User: The target is the bacterial nickel metallochaperone HypA: MHESAMMKNLVRQIDDVATREGAKSVVSISVWLGALSHFTPEHFVEHFREDAKGSLAEGAEVKFEVSNDTQDPKAQDAVLVAVEVSED

The starting design is a 91-residue minibinder: SDDDDDDPNLKKYFLFDDLFDIDEDEFVSEELLRAYREVKRRFRELDREYRRLRREGKKEAAEEAEEQLRELFREKMRIERRVQEERERAQ

Folding the sequences together gives this model.
């Protein structure tokens, strides 16, 4: 359940940013995928779409950077790098 | 559609303060701590420049600044790897 816990934390981070900034919606997120995260971009989007339902992150575009570095301390993680929001 | 790039209600937040999550007390090497602080400082400066370029509608320059921000993120990750290795050796 590593992927499920990781996704829920990521959606929470997005929702926290959007709420703090008074945003109406999240337009896009930028995600760094660790080499050992076990996500492809497509697999990530599928899980993200499910977990984002009912949150401000619902419908957000996902932009990726994929790491090849298996020795990275965060190699097993997906890291939220940037969030783009709309106040409309 | 393409007008969304110029929408003043669109704001991008780089979350790098949350990404610099190693307590400075955890560094074994003073040299790595200094490198970590420098990357964080450069990140904040470049993030401000990126936001300025976006507000000014300078799309190509903003894209170049964003790529530099991503390079600094990669440098941060390299430093963190070294920190982890040093901590493991110190145990």
């Amino acid at each position: 359940m590593h992927e499920s816990a990781m996704m829920k934390n990521l959606v929470r981070q997005i929702d926290d940013v959007a709420t703090r900034e008074g945003a109406k919606s999240v337009v896009s997120i930028s995600v760094w995928l660790g080499a050992l995260s076990h996500f492809t971009p497509e697999h990530f989007v599928e899980h993200f779409r499910e977990d984002a339902k009912g949150s401000l992150a619902e419908g957000a575009e996902v932009k990726f950077e994929v790491s090849n570095d298996t020795q990275d301390p965060k190699a097993q993680d997906a890291v939220l790098v940037a969030v783009e929001v709309s106040e409309d | 559609s393409d007008d969304d790039d110029d929408d003043p209600n669109l704001k991008k937040y780089f979350l790098f303060d949350d990404l610099f999550d190693i307590d400075e007390d955890e560094f074994v090497s003073e040299e790595l701590l200094r490198a970590y602080r420098e990357v964080k400082r450069r990140f904040r400066e470049l993030d401000r420049e990126y936001r300025r370029l976006r507000r000014e509608g300078k799309k190509e320059a903003a894209e170049e600044a964003e790529e530099q921000l991503r390079e600094l993120f990669r440098e941060k990750m390299r430093i963190e790897r070294r920190v982890q290795e040093e901590r493991e050796r110190a145990q």

How does it sit on the target?

Advisor: The binder's first strand pairs with a target strand through backbone hydrogen bonds, with Lys11, Tyr13 and the adjoining Leu15 meeting target Val85, Val83 and Val81. Its second helix lays Phe73 and Met77 against target Trp32, while Arg74 and Arg81 form salt bridges with target Glu65 and Asp69. Every structure and outcome here comes from computation, with no assay behind it.

User: What does F73L+Q84M do to the second helix?

Advisor: It is predicted to be harmful. Binder Phe73 packs against target Trp32 and Val81, and binder Gln84 only grazes target Pro73. The variant cannot be placed reliably, so its new contacts are unknown and any explanation is uncertain.

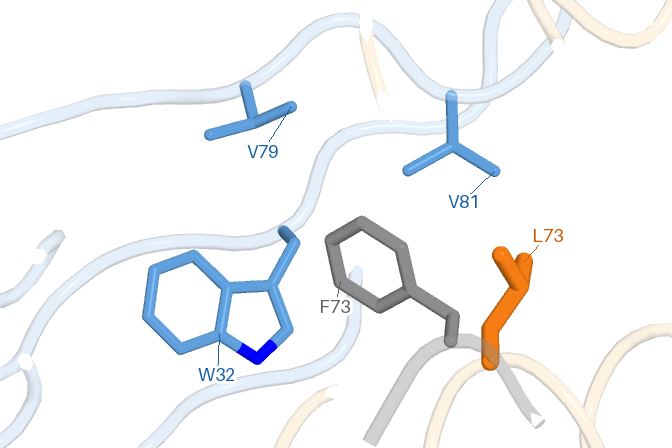
F73L near target Trp32, Val79 and Val81, with the old side chain gray, the new one orange and target residues blue. Each close-up shows one of several predicted models, with close polar atoms joined by dashes; a bond that most other predictions lack is treated as absent in the text.

User: And R70W, in the same helix?

Advisor: This swap is predicted to be very helpful, and gives the best design so far. The arginine's hydrogen bond to target Ser30 gives way to tryptophan packing against target Ser30, Glu65 and Val81. A broad ring probably covers this partly nonpolar surface better. Target Val81 also gains contact with binder Leu19, while losing side-chain contact with binder Leu15.

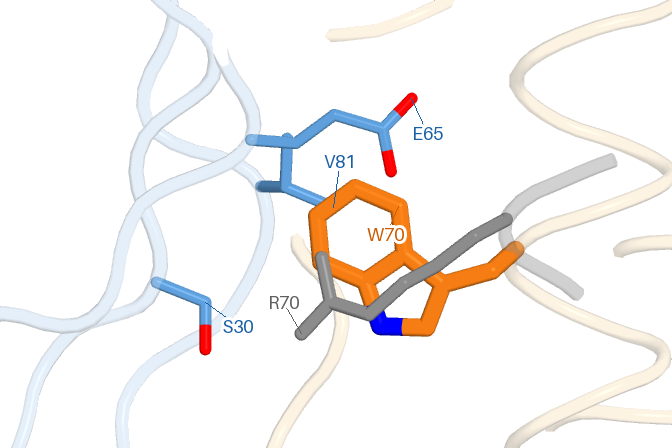
R70W with target Ser30, Glu65 and Val81.

User: What about D18G+L19G, in the loop after the strand?

Advisor: The pair is predicted to be very harmful. Binder Asp18 hydrogen-bonds to target Gln13, and binder Leu19 packs against target Val81. Neither glycine keeps a steady contact, and the loop may also become floppier.

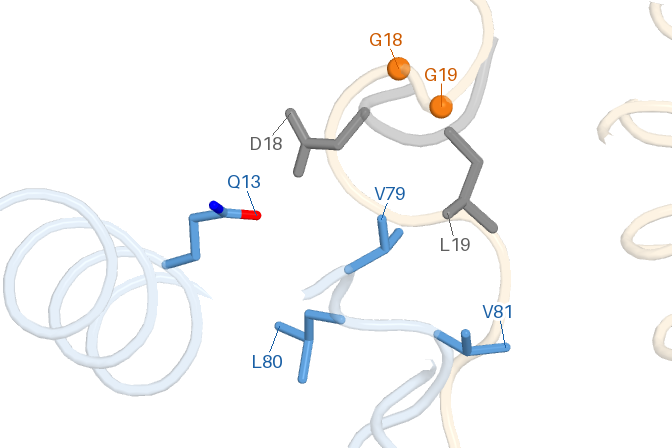
D18G+L19G with target Gln13, Val79, Leu80 and Val81.

User: How does F14L+L15E fare?

Advisor: It is predicted to be strongly harmful. At the strand's end, binder Leu14 keeps the phenylalanine's contacts with target Val81 and Ala82. Binder Glu15 gains a hydrogen bond to target Gln13, but loses the leucine's packing on target Leu80 and Val83 and its backbone bond to Val81. A charge probably suits that greasy patch poorly, though neither swap is isolated.

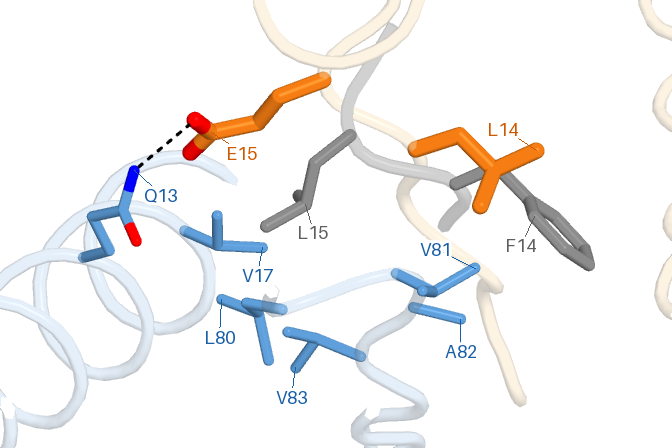
F14L+L15E with target Gln13, Val17 and Leu80 through Val83.

User: What happens with K12Q+F73Y?

Advisor: Together they are predicted to be very harmful. In the binder's strand, Gln12 still touches target Ala82 and Glu84, without the lysine's like charge near target Lys63. Binder Tyr73 keeps target Trp32 and Val81 but loses Val79. Its hydroxyl may fit badly there, but either swap could be responsible.

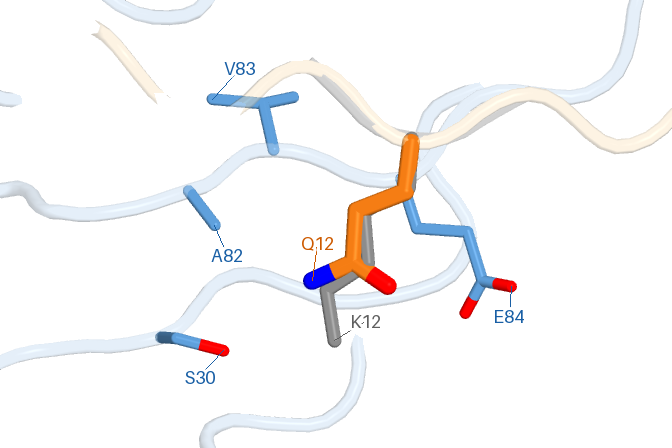
K12Q with target Ser30, Ala82, Val83 and Glu84.

User: What about D18G alone?

Advisor: It is predicted to be harmful, though less so than the double glycine. The hydrogen bond to target Gln13 disappears, suggesting that the aspartate helps anchor the loop.

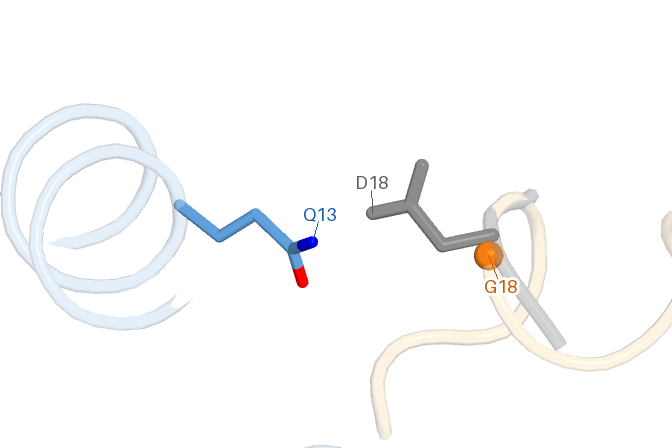
D18G with target Gln13.

User: And L19G alone?

Advisor: That swap is predicted to be very harmful by itself. Packing on target Val81 goes, as does the salt bridge between binder Asp21 and target Lys74. The leucine seems to hold the loop in place, and to matter more than its neighbor.

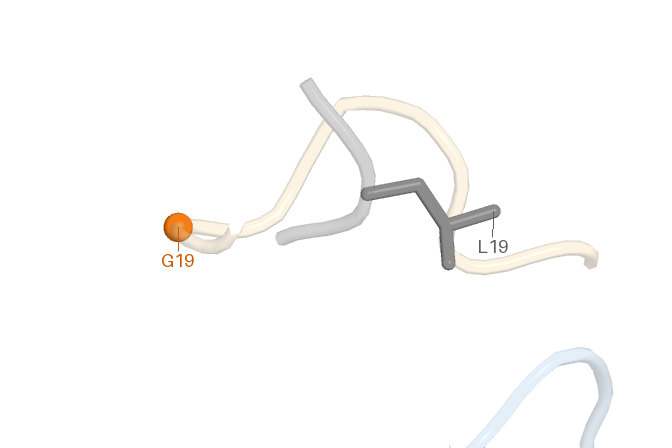
L19G with the old binder laid onto the new pose, and no target residue close enough to draw.

User: Back in the second helix, what does R74E+R81H do?

Advisor: It is predicted to be strongly harmful. Binder Glu74 turns a salt bridge with target Glu65 into a meeting of like charges. Binder His81 touches target Gln71 and Pro73 and hydrogen-bonds to the Gln71 backbone, but lacks the arginine's bridge to target Asp69. These acidic residues probably favor positive partners.

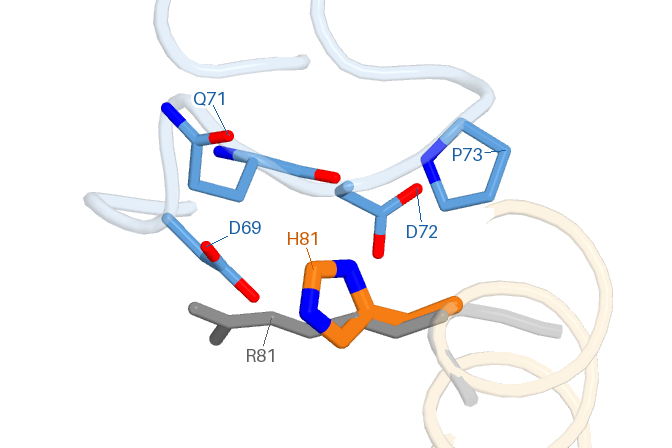
R81H with target Asp69, Gln71, Asp72 and Pro73.

User: How about K11P, within the strand?

Advisor: Proline is predicted to be harmful here. It keeps a backbone hydrogen bond with target Val85 and packs against it, but loses the lysine's salt bridge and packing with target Glu87. Binder Asn9 also lets go of target Asp88, so this end of the pairing probably loosens.

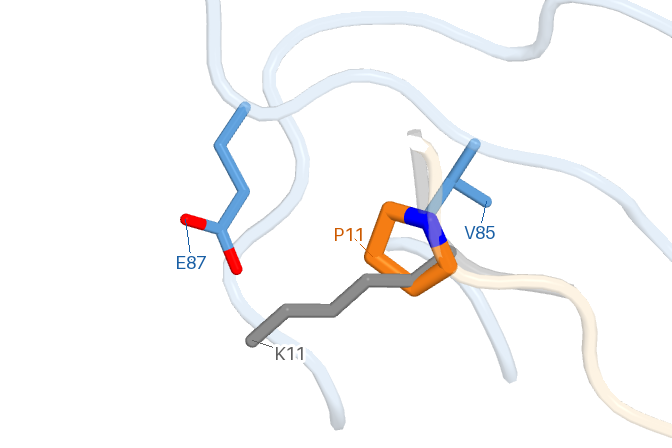
K11P with target Val85 and Glu87.

User: What comes of L15R+R81F?

Advisor: This variant is predicted to be very harmful. Binder Arg15 keeps target Leu80 and the backbone bond to Val81, and adds hydrogen bonds to target Gln13 and the Leu80 backbone, but loses Val83. Binder Phe81 trades the salt bridge with target Asp69 for packing on Pro73. The new contacts apparently do not repay the losses.

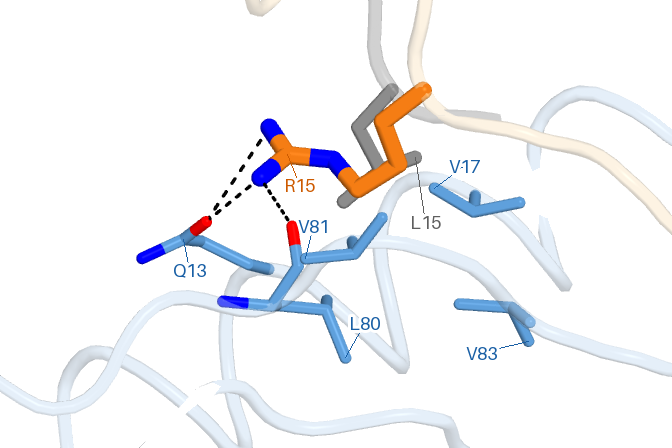
L15R with target Gln13, Val17, Leu80, Val81 and Val83.

User: And L15I+W70Y?

Advisor: These too are predicted to be very harmful. Binder Ile15 packs on target Leu80 and Val81 rather than Leu80 and Val83. Binder Tyr70 hydrogen-bonds to target Ser30 and touches Val81, but misses Glu65. Binder Leu19 also leaves target Val81, as in both other position 15 variants. Shape seems to matter even between similar side chains.

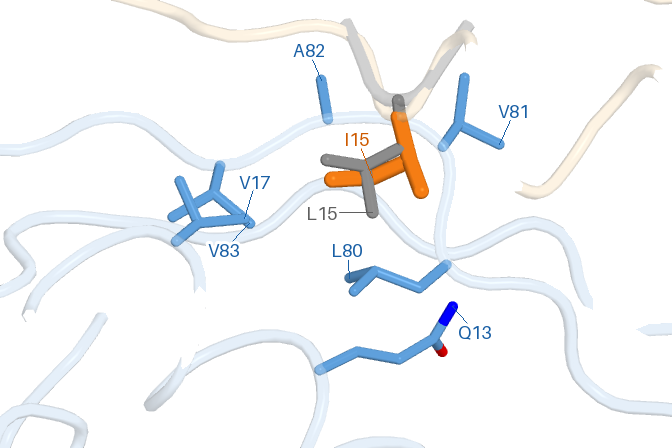
L15I with target Gln13, Val17 and Leu80 through Val83.

User: What does L10R+M77L do?

Advisor: The combination is predicted to be helpful and becomes the best design so far. In the binder's strand, Arg10 keeps the leucine's packing on target Val27, loses Ser86 and forms a salt bridge with target Glu84. Binder Leu77 keeps target Trp32 but drops Lys74. The bridge is a plausible source of the gain, though the swaps are not separated.

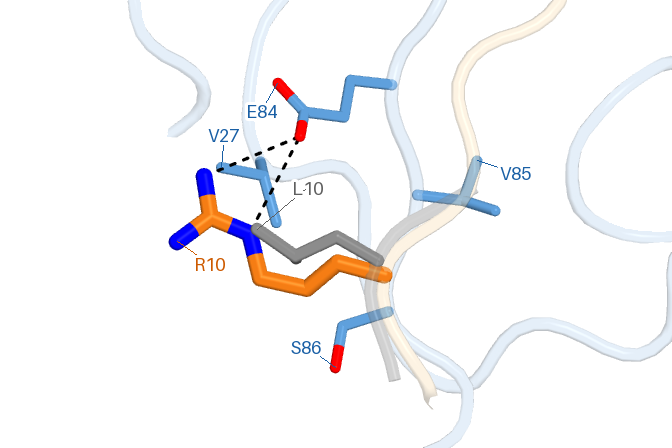
L10R with target Val27, Glu84, Val85 and Ser86.

User: What about D18P+L77M on that design?

Advisor: The pair is predicted to be harmful. Binder Met77 regains target Lys74 alongside Trp32, while binder Pro18 has no steady contact where the aspartate now only brushes target Gln13. Proline may distort the loop, but the contacts alone do not explain the result.

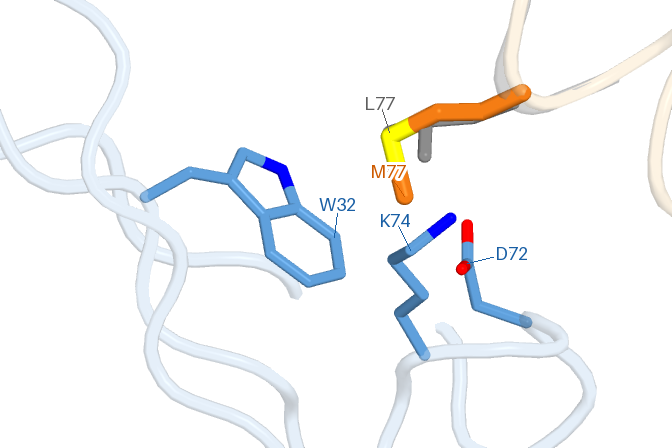
L77M with target Trp32, Asp72 and Lys74.

User: How does D6N+K76S fare?

Advisor: It is predicted to be very helpful, making this the best design so far. Binder position 6, in the opening loop, has no steady contact before or after. In the second helix, Ser76 removes a positive charge near target Lys74. Binder Trp70, Leu77 and Glu80 gain packing on target Trp32, Lys74 and Pro73, respectively. Less repulsion may let the helix settle closer, although Asn6 could contribute.

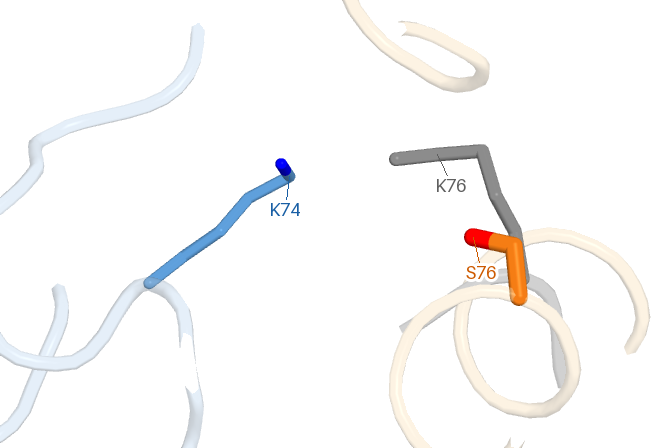
K76S with target Lys74.

User: What about F14M+Q84N?

Advisor: These swaps are predicted to be strongly harmful. Binder Met14 keeps target Ala82 but loses the phenylalanine's contact with Val81, and the shorter binder Asn84 hardly reaches target Pro73, which the glutamine now packs against. Packing probably thins at both sites.

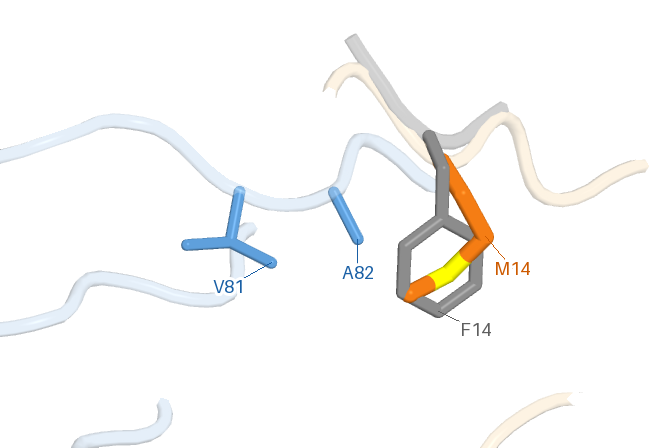
F14M with target Val81 and Ala82.

User: And N9K, just before the strand?

Advisor: It is predicted to be harmless, changing little, and is not kept. The backbone bond to target Glu87 and packing on target Asp88 remain, while a salt bridge to Asp88 replaces a hydrogen bond. The exchange seems about even.

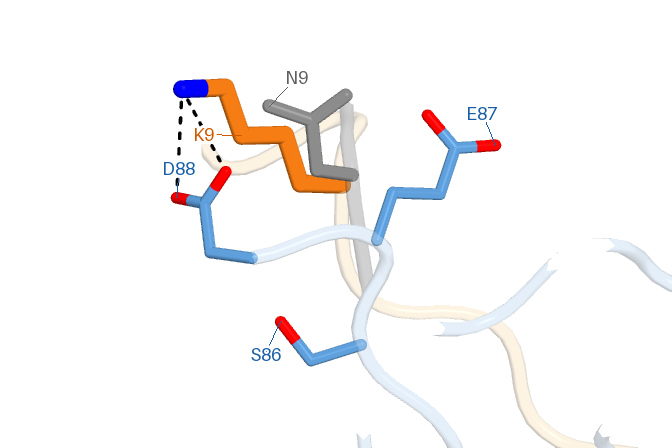
N9K with target Ser86, Glu87 and Asp88.

User: Which design is best overall, and what does this target want?

Advisor: The best carries D6N+L10R+R70W+K76S+M77L, and its confidently modelled interface is predicted to be far better than the start's: SDDDDNDPNRKKYFLFDDLFDIDEDEFVSEELLRAYREVKRRFRELDREYRRLRREGKKEAAEEAEEQLWELFRESLRIERRVQEERERAQ

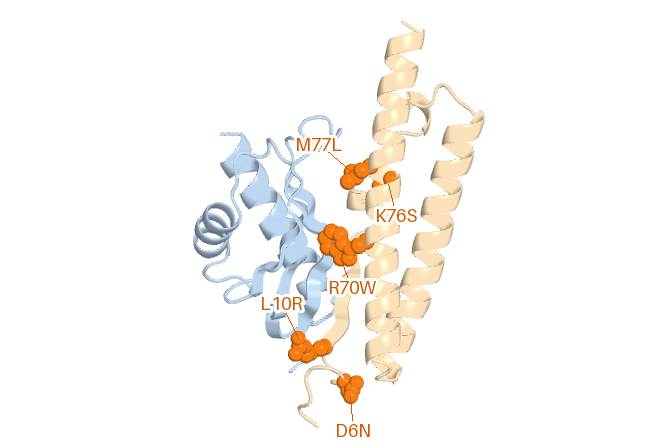
The final complex, with the target pale blue, the binder pale orange and side chains that differ from the start as orange spheres.

The predictions favor a strand paired along target Val81 to Glu87, with large nonpolar side chains gathered around target Val81 and Trp32. The clearest single-swap evidence supports binder Trp70 and Leu19. Paired swaps also point to keeping binder Phe14, Leu15 and Phe73.

Around that core, they favor positive side chains facing acidic ones: binder Arg10, Lys11, Arg74 and Arg81 against target Glu84, Glu87, Glu65 and Asp69. Binder Asp18 supplies a hydrogen bond to target Gln13, and binder position 9 accepts asparagine or lysine.

They argue against glycine at binder positions 18 and 19 and proline at 11. More tentatively, they argue against a charge at binder position 15, an acid facing target Glu65, and a lysine at binder position 76 beside target Lys74.